The starting design is an antibody Fv modelled against homogentisate 1,2-dioxygenase from Alphaproteobacteria, with its loops spread over several strands and the loops beside them.

Target sequence: MLLAALLLAQTAPCTAMDANLPAPLAGWTSSAPHPGLMLGHATTLDISGYAAMSRTDFTVTEAGMYGVALDQGGWIDVAPKGRASLTSVGHGHGPECSTIRKIVRFALKPGVYTLTLSKLTKAPRVMLIRDGG

Starting design: VH: QVQLVQSGAEVKKPGASVKVSCKGSGYTFTFGNIHWVRQAPGQRLEWIGEIVPVFGETKYNQKFKGRVTLTVDISASTAYMELSSLRSEDTAVYYCARSENQIYFDIWGQGTLVTVSS VL: DVVMTQSPLSLPVTPGEPASISCRSSQSLLYSDGESELNWYLQKPGQSPQLLIYGASDRFSGVPDRFSGSGSGTDFTLKISRVEAEDVGVYYCMQDYSYPLTFGQGTKVEIK

This is the structural model for those sequences.
């Protein structure tokens, strides 16, 4: 009994994807009411099938650290509107047992920004988050 | 020119600790992640962990958790890896490496040989 | 942990000839988007590793086009269309699909 239980006590696979997201990512499982980025809410953006990319503007009202969560391996670029892309301050995979493939983080000041997602293979599910909020 | 420059070789006895430094130059050190990788003689590369400099956030290979500590000093543009309770099997070349927007190591330090012998 | 297995472990080559290195993962590295999280590195004698290929098939900036990567899921290949003397060293695959990041054993390419 005990030996058999020890042999069976392996790490269990994920029982449900996105079931136990950390609080800052809780909005990943909710839908935005319209296309476009809404802080703390996931949305599916349109993809240019020809260019395999999506481009969307968004507004930052408070300076801080922001993350862009994405459901696939594409490239995430954030630029002040009409200017060159910012260098990220950090990146990594999403949480274990989540459909978030990657999160890329940026230091942003108030202003209008363009999010460019490229090398996409499907319409992207994406969420803008604020670190610490 | 973007570079990662590591501290010099170390010789340690079993049970001691070692702290290897990795200084970044030619780029803003708070951009991207710093990874640590080791290579024992004749062995494959082995990932130790990573740190995100701006946040101080770390991930460790569970094999080393409890014996390794990754830190940064942003004002010095330097990352550190400290490995404690050294044993002979910890003899290896220790590398730091950078990733920027995706997990691949585009810039590597020159390596630091750590020798653990009685 | 994801185990990465390379084949062959030693590959003597004649300059000007093609070379092929296999890398197999113990689990799929394929995301639902059809992309695989595999990198290739070359460690030349006495040097640090250098990135050749990422995303299974994308050449890193400055890498000669004689290097190409292919494969998906669990089976990956690095090809050198015409080996040059400067290509000698140990080639490693690495998965960046899940933590901990893991490397293959390495394939030593040397001139025979």
């Amino acid at each position: 009994m005990l030996l058999a239980a020890l042999l069976l006590a392996q790490t269990a696979p994920c029982t449900a994807m996105d079931a136990n997201l950390p609080a800052p990512l809780a909005g990943w499982t909710s839908s935005a009411p319209h296309p476009g980025l809404m802080l703390g809410h996931a949305t599916t953006l349109d993809i240019s099938g020809y260019a395999a990319m999506s481009r969307t503007d968004f507004t930052v009202t408070e300076a801080g650290m922001y993350g862009v969560a994405l459901d696939q391996g594409g490239w995430i670029d954030v630029a002040p509107k009409g200017r060159a892309s910012l260098t990220s301050v950090g990146h990594g995979h999403g949480p274990e047992c989540s459909t978030i493939r990657k999160i890329v983080r940026f230091a942003l000041k108030p202003g209008v920004y363009t999010l460019t997602l490229s090398k996409l293979t499907k319409a992207p599910r994406v969420m803008l988050i604020r670190d610490g909020g | 020119q973007v570079q990662l420059v590591q501290s010099g070789a170390e010789v340690k006895k079993p049970g001691a600790s070692v702290k290897v430094s990795c200084k970044g130059s030619g780029y803003t050190f708070t951009f991207g992640n710093i990874h640590w990788v080791r290579q024992a003689p004749g062995q494959r590369l082995e990932w130790i962990g990573e740190i995100v400099p701006v946040f101080g956030e770390t991930k460790y290979n569970q094999k080393f958790k409890g014996r390794v500590t990754l830190t940064v000093d942003i004002s010095a543009s330097t990352a550190y890896m400290e490995l404690s309770s050294l044993r002979s099997e910890d003899t290896a070349v220790y590398y730091c490496a950078r990733s920027e927007n995706q997990i691949y190591f585009d810039i590597w330090g020159q390596g630091t040989l750590v020798t653990v012998s009685s | 942990d994801v185990v990465m297995t390379q084949s062959p472990l030693s590959l003597p080559v004649t300059p000007g000839e093609p070379a092929s290195i296999s890398c197999r993962s113990s689990q799929s590295l394929l995301y639902s988007d059809g992309e695989s999280e595999l990198n290739w590195y070359l460690q030349k004698p006495g040097q640090s590793p250098q990135l050749l290929i990422y995303g299974a098939s994308d050449r890193f900036s400055g890498v000669p086009d004689r290097f190409s990567g292919s494969g998906s899921g669990t089976d990956f290949t690095l090809k050198i269309s015409r080996v040059e003397a400067e290509d000698v060293g140990v080639y490693y695959c690495m998965q960046d699909y899940s933590y901990p990041l893991t490397f293959g054993q390495g394939t030593k390419v040397e001139i025979k």

Every structure and binding effect here is computed rather than observed. Numbering is sequential along each chain; heavy and light chain residues carry H: and L:, and target residues have no prefix.

H:Phe31, H:Val54 and H:Phe55 gather around Val89, while CDR-H3 reaches Trp75, His91 and His93. The light chain meets His93 and the basic residues Arg101, Lys119 and Lys122. Each variant is made from, and compared with, the best design so far, called the template. Only improvements are carried forward.

The first mutation is H:Asn101 to Gln in CDR-H3, where asparagine rests on Trp75 and hydrogen-bonds to the Ile76 backbone. Carrying glutamine, the binder is predicted to be stronger, and it becomes the template. Glutamine keeps both contacts and also lies against Ile76 and Val104. Its extra methylene probably fills the site better, although H:Glu100 and H:Gln102 give up some contacts.

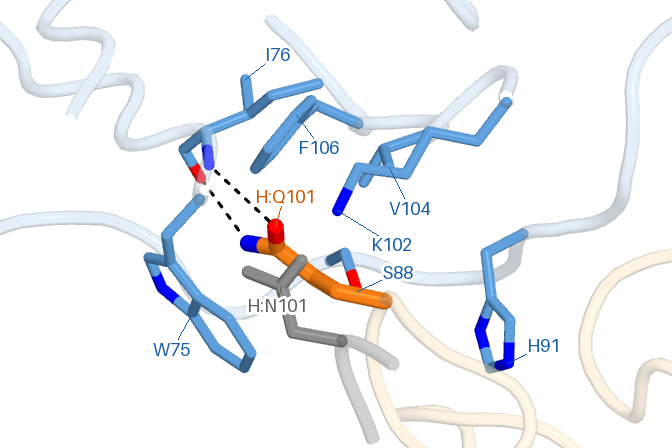
H:Asn101 to Gln, with the old side chain gray, the new one orange, and target residues including Trp75, Ile76 and Val104 blue. Here and below, any dashes link polar atoms that lie close in one sampled model; the text goes by what most predictions agree on, which may be fewer bonds.

H:Phe31 to His alters a CDR-H1 ring lying against Thr87 and Val89. Think of it as neutral for predicted binding. Histidine keeps Thr87, but neither it nor H:Phe55 now rests on Val89, suggesting some tolerance in how that valine is covered.

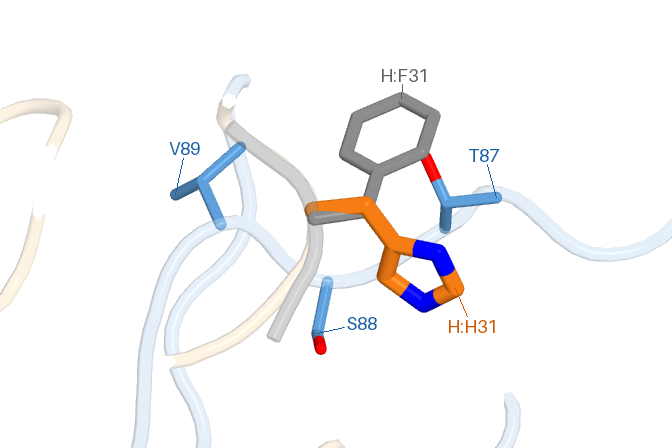
H:Phe31 to His beside Thr87, Ser88 and Val89.

H:Asn33 to Leu replaces a CDR-H1 amide that touches His91 and hydrogen-bonds to its backbone. Against the target, leucine is expected to make a worse binder. It touches Gly90 and His91, while H:Phe31 slips off Val89. The likely cost is the hydrogen bond, which a hydrocarbon side chain cannot supply.

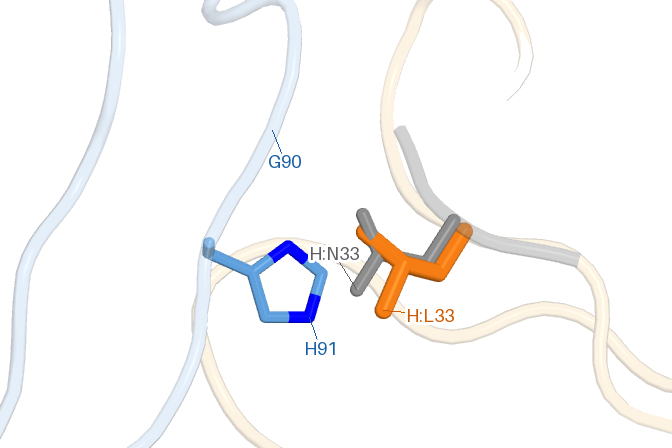
H:Asn33 to Leu beside Gly90 and His91.

The next variant pairs H:Ile103 to Pro with L:Asp33 to Gln. The CDR-H3 isoleucine touches His93; the CDR-L1 aspartate contacts Gln72, Gly73 and Thr121 and forms a salt bridge with Arg101. With both mutations, the binder is predicted to be stronger, and both are kept. Proline sits against His91, and glutamine finds no lasting partner. The backbones of L:Asp96 and L:Tyr97 now bond to Arg101, and L:Tyr31 bonds to the Thr99 backbone. A stiffer CDR-H3 or the rearrangement around Arg101 could be responsible.

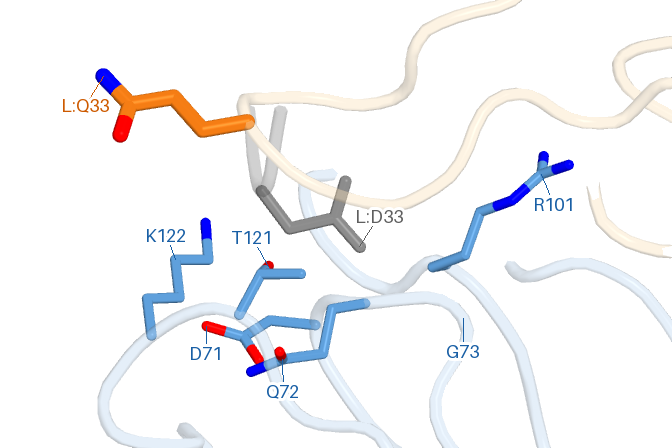
L:Asp33 to Gln near Gln72, Gly73, Arg101 and Thr121.

H:Gln101 to Asn comes with L:Tyr31 to Asp. The glutamine spans Trp75, Ile76 and Val104, and the CDR-L1 tyrosine contacts Gln72, Thr99 and Arg101. Think of the pair as a predicted downgrade. The binder shifts, asparagine turns to Leu86, Thr87 and Ser88, and aspartate holds no consistent contact. Undoing the earlier lengthening probably hurts, and losing the ring may too.

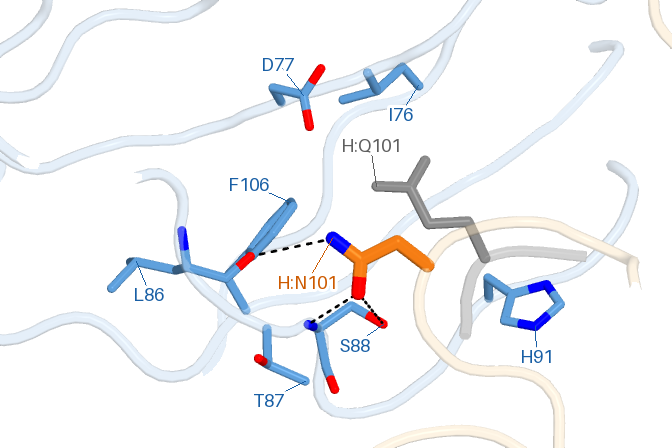
H:Gln101 to Asn near Ile76, Leu86, Thr87 and Ser88.

H:Gly32 to His is combined with H:Gln101 to Val. The CDR-H1 glycine bonds backbone to backbone with Ser88, while the glutamine bonds to Ile76 and His91. Against the target, these make for a far worse binder in the model. No reliable placement emerges, so new contacts cannot be read. Histidine may crowd the close backbone approach, and valine lacks glutamine's reach and amide.

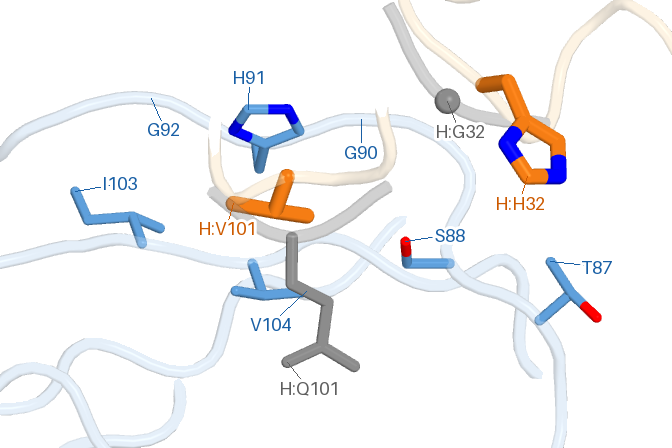
H:Gly32 to His and H:Gln101 to Val, overlaid on the template's pose near Ser88, His91 and Val104.

H:Thr30 to Val changes a CDR-H1 residue that only grazes Ser88 and Val89. Carrying valine, the binder is computed to be far weaker. Valine grazes the same residues; elsewhere, L:Tyr31 gains a bond to the Ile100 backbone and L:Tyr97 loses its bond to Arg101. These small changes do not explain so large a drop.

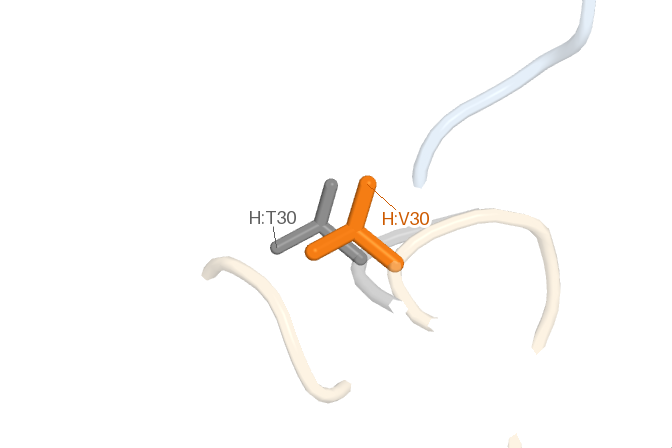
H:Thr30 to Val, with no target residue near enough to draw.

H:Gly32 to Ile and L:Gln33 to Asn change the glycine bonded to Ser88 and a glutamine with no regular partner. Think of them as a large downgrade to predicted binding. The model cannot place this variant with confidence. Bulk at H:Gly32 is again a suspect, though it is never tested alone.

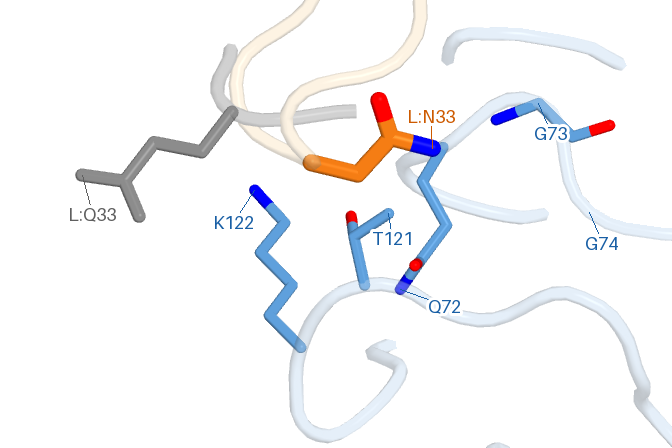
L:Gln33 to Asn, overlaid on the template's pose near Gln72, Gly73 and Thr121.

H:Phe55 to Ser accompanies L:Asp96 to Trp. The CDR-H2 ring covers Met65, Val89 and Arg105, and the CDR-L3 aspartate bonds through its backbone to His93 and Arg101. Against the target, the pair is predicted to make a far worse binder. There is no dependable pose to inspect. Stripping away a hydrophobic contact and forcing a large ring beside Arg101 are both plausible causes.

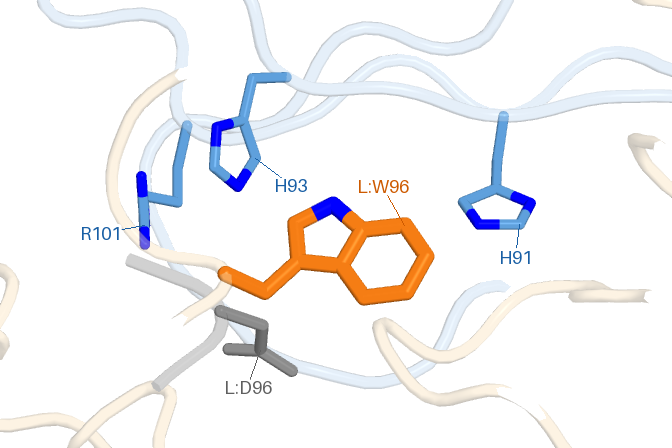
L:Asp96 to Trp near His91, His93 and Arg101.

Next come H:Glu100 to Leu and L:Tyr31 to Phe. The CDR-H3 glutamate leans on Trp75 and bonds through its backbone to Ser88; the tyrosine touches Gln72 and Arg101 and bonds to Thr99. Carrying both, the binder is expected to be stronger, and it becomes the template. Leucine keeps glutamate's contacts, and phenylalanine settles against Thr99, Ile100 and Arg101, while L:Tyr54 and L:Tyr97 lose hydrogen bonds. Less polar side chains may be cheaper to bury here, but neither mutation can take sole credit.

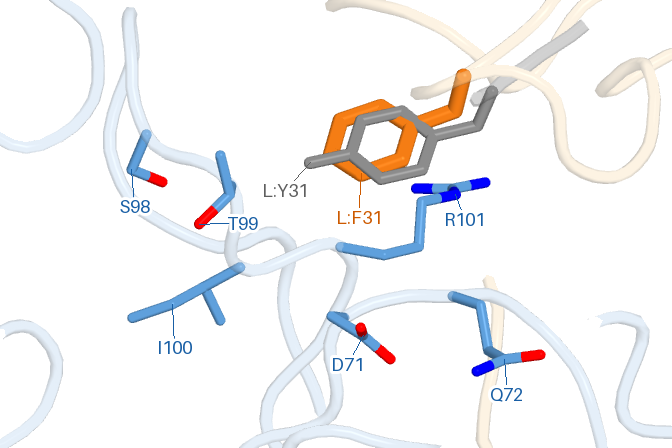
L:Tyr31 to Phe near Gln72, Thr99, Ile100 and Arg101.

L:Glu35 to Tyr changes a CDR-L1 residue that skims Gly73 and Gly74. Think of it as neutral for modelled binding. Tyrosine lies against Gly73 while H:Leu100 loses Trp75, so the gain and loss may cancel.

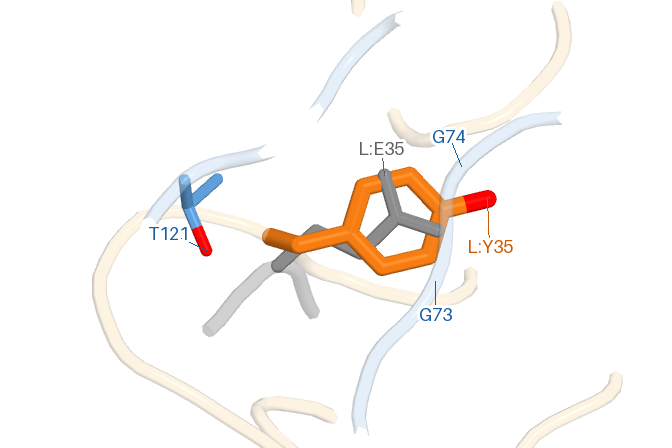
L:Glu35 to Tyr beside Gly73, Gly74 and Thr121.

H:Glu57 to Tyr replaces the CDR-H2 partner in a salt bridge with Arg105. Against the target, tyrosine makes for a worse predicted binder. It forms no stable contact, and H:Leu100 leaves Trp75. Losing the charge pair is the likeliest reason.

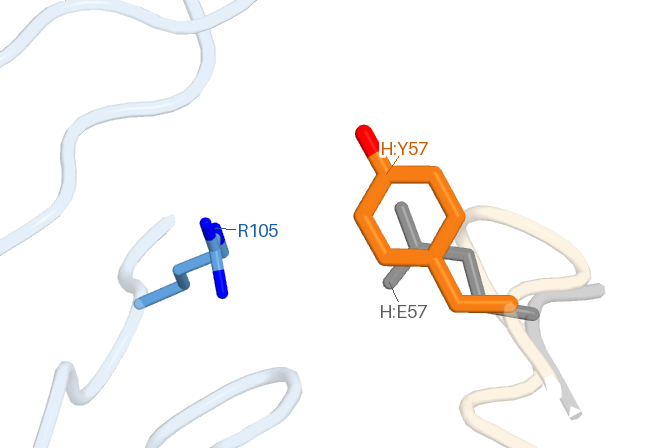
H:Glu57 to Tyr beside Arg105.

H:Gln101 to His revisits the side chain spanning Trp75, Ile76 and Val104. With histidine, the binder is predicted to be weaker. The ring touches Trp75 and Ser88 but misses Ile76 and Val104. Other contacts loosen too, although L:Asp58 gains a salt bridge with Lys119. A rigid ring probably cannot follow the flexible amide's path to the Ile76 backbone.

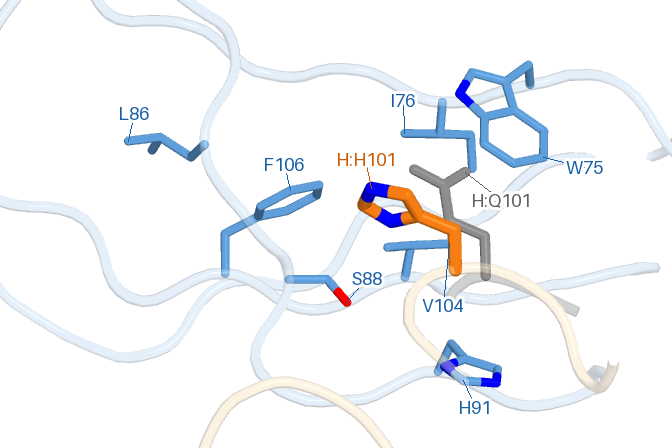
H:Gln101 to His near Trp75, Ile76, Ser88 and Val104.

L:Tyr54 to Asn changes a framework residue that now only brushes Lys119. Think of it as an upgrade to predicted binding, which the template keeps. Asparagine has no persistent target contact, so the contacts leave this gain unexplained.

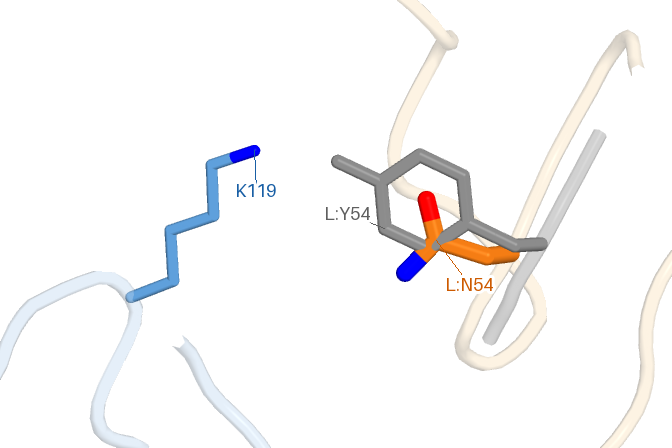
L:Tyr54 to Asn near Lys119.

H:Phe55 to Trp and L:Phe31 to Val replace the ring over Met65, Val89 and Arg105 and the ring over Thr99, Ile100 and Arg101. Against the target, they are computed to make a far worse binder. Tryptophan touches only Arg105 and Asp131, valine keeps only Arg101, and H:Asn33 loses a bond to His91. Poorer coverage of either patch could contribute.

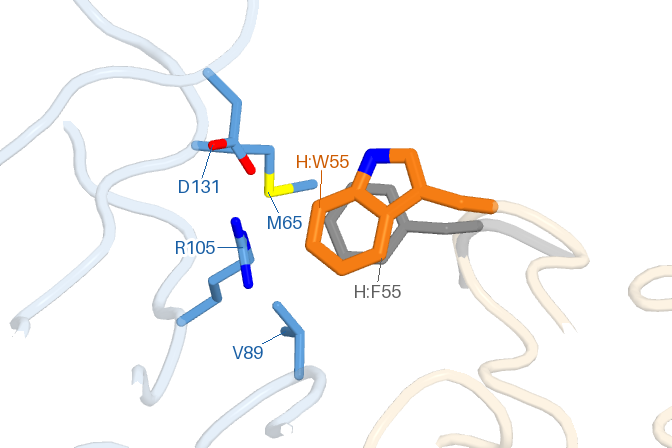
H:Phe55 to Trp near Met65, Val89, Arg105 and Asp131.

H:Thr30 to Ile returns to the threonine at the fringe of Ser88 and Val89. Carrying isoleucine, the binder is predicted to be about the same as the template. The new side chain rests on Val89 without apparent benefit. Since it also lacks a hydroxyl, losing that group is unlikely by itself to explain the earlier valine result.

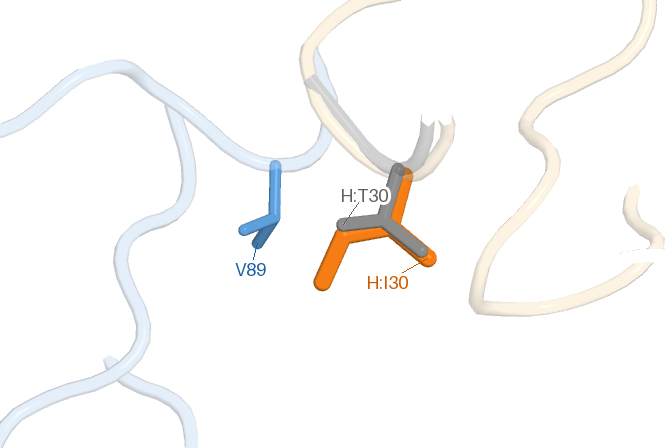
H:Thr30 to Ile beside Val89.

The best design overall carries H:Glu100 to Leu, H:Asn101 to Gln, H:Ile103 to Pro, L:Tyr31 to Phe, L:Asp33 to Gln and L:Tyr54 to Asn. It is predicted to bind far better than the start, with a confidently modelled interface.

Final design: VH: QVQLVQSGAEVKKPGASVKVSCKGSGYTFTFGNIHWVRQAPGQRLEWIGEIVPVFGETKYNQKFKGRVTLTVDISASTAYMELSSLRSEDTAVYYCARSLQQPYFDIWGQGTLVTVSS VL: DVVMTQSPLSLPVTPGEPASISCRSSQSLLFSQGESELNWYLQKPGQSPQLLINGASDRFSGVPDRFSGSGSGTDFTLKISRVEAEDVGVYYCMQDYSYPLTFGQGTKVEIK

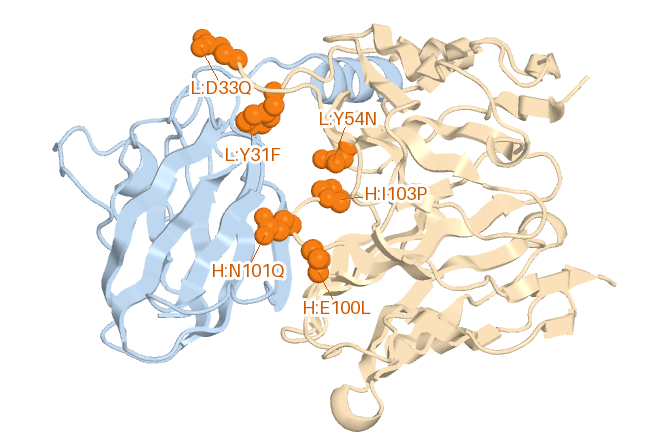
The final complex, with the target pale blue, the binder pale orange and the side chains that differ from the start as orange spheres.

Against this target, the predictions favor amides that reach exposed strand backbone: H:Gln101 at Ile76 and H:Asn33 at His91. They also favor acids facing the arginines, most directly H:Glu57 at Arg105, with L:Glu37 and L:Asp96 pairing with Arg101 in the final model. Nonpolar contact comes from H:Phe55 on Met65 and Val89, H:Leu100 on Trp75, H:Pro103 on His91 and His93, and L:Phe31 along Thr99 to Arg101, though the evidence for these comes from paired mutations.

The predictions argue against shortening H:Gln101 or giving it a ring, against trading H:Asn33 or H:Glu57 for a greasier side chain, and probably against bulk at H:Gly32. At the rim, they prefer L:Asn54 to tyrosine and disfavor valine in place of H:Thr30, for reasons the contacts do not reveal.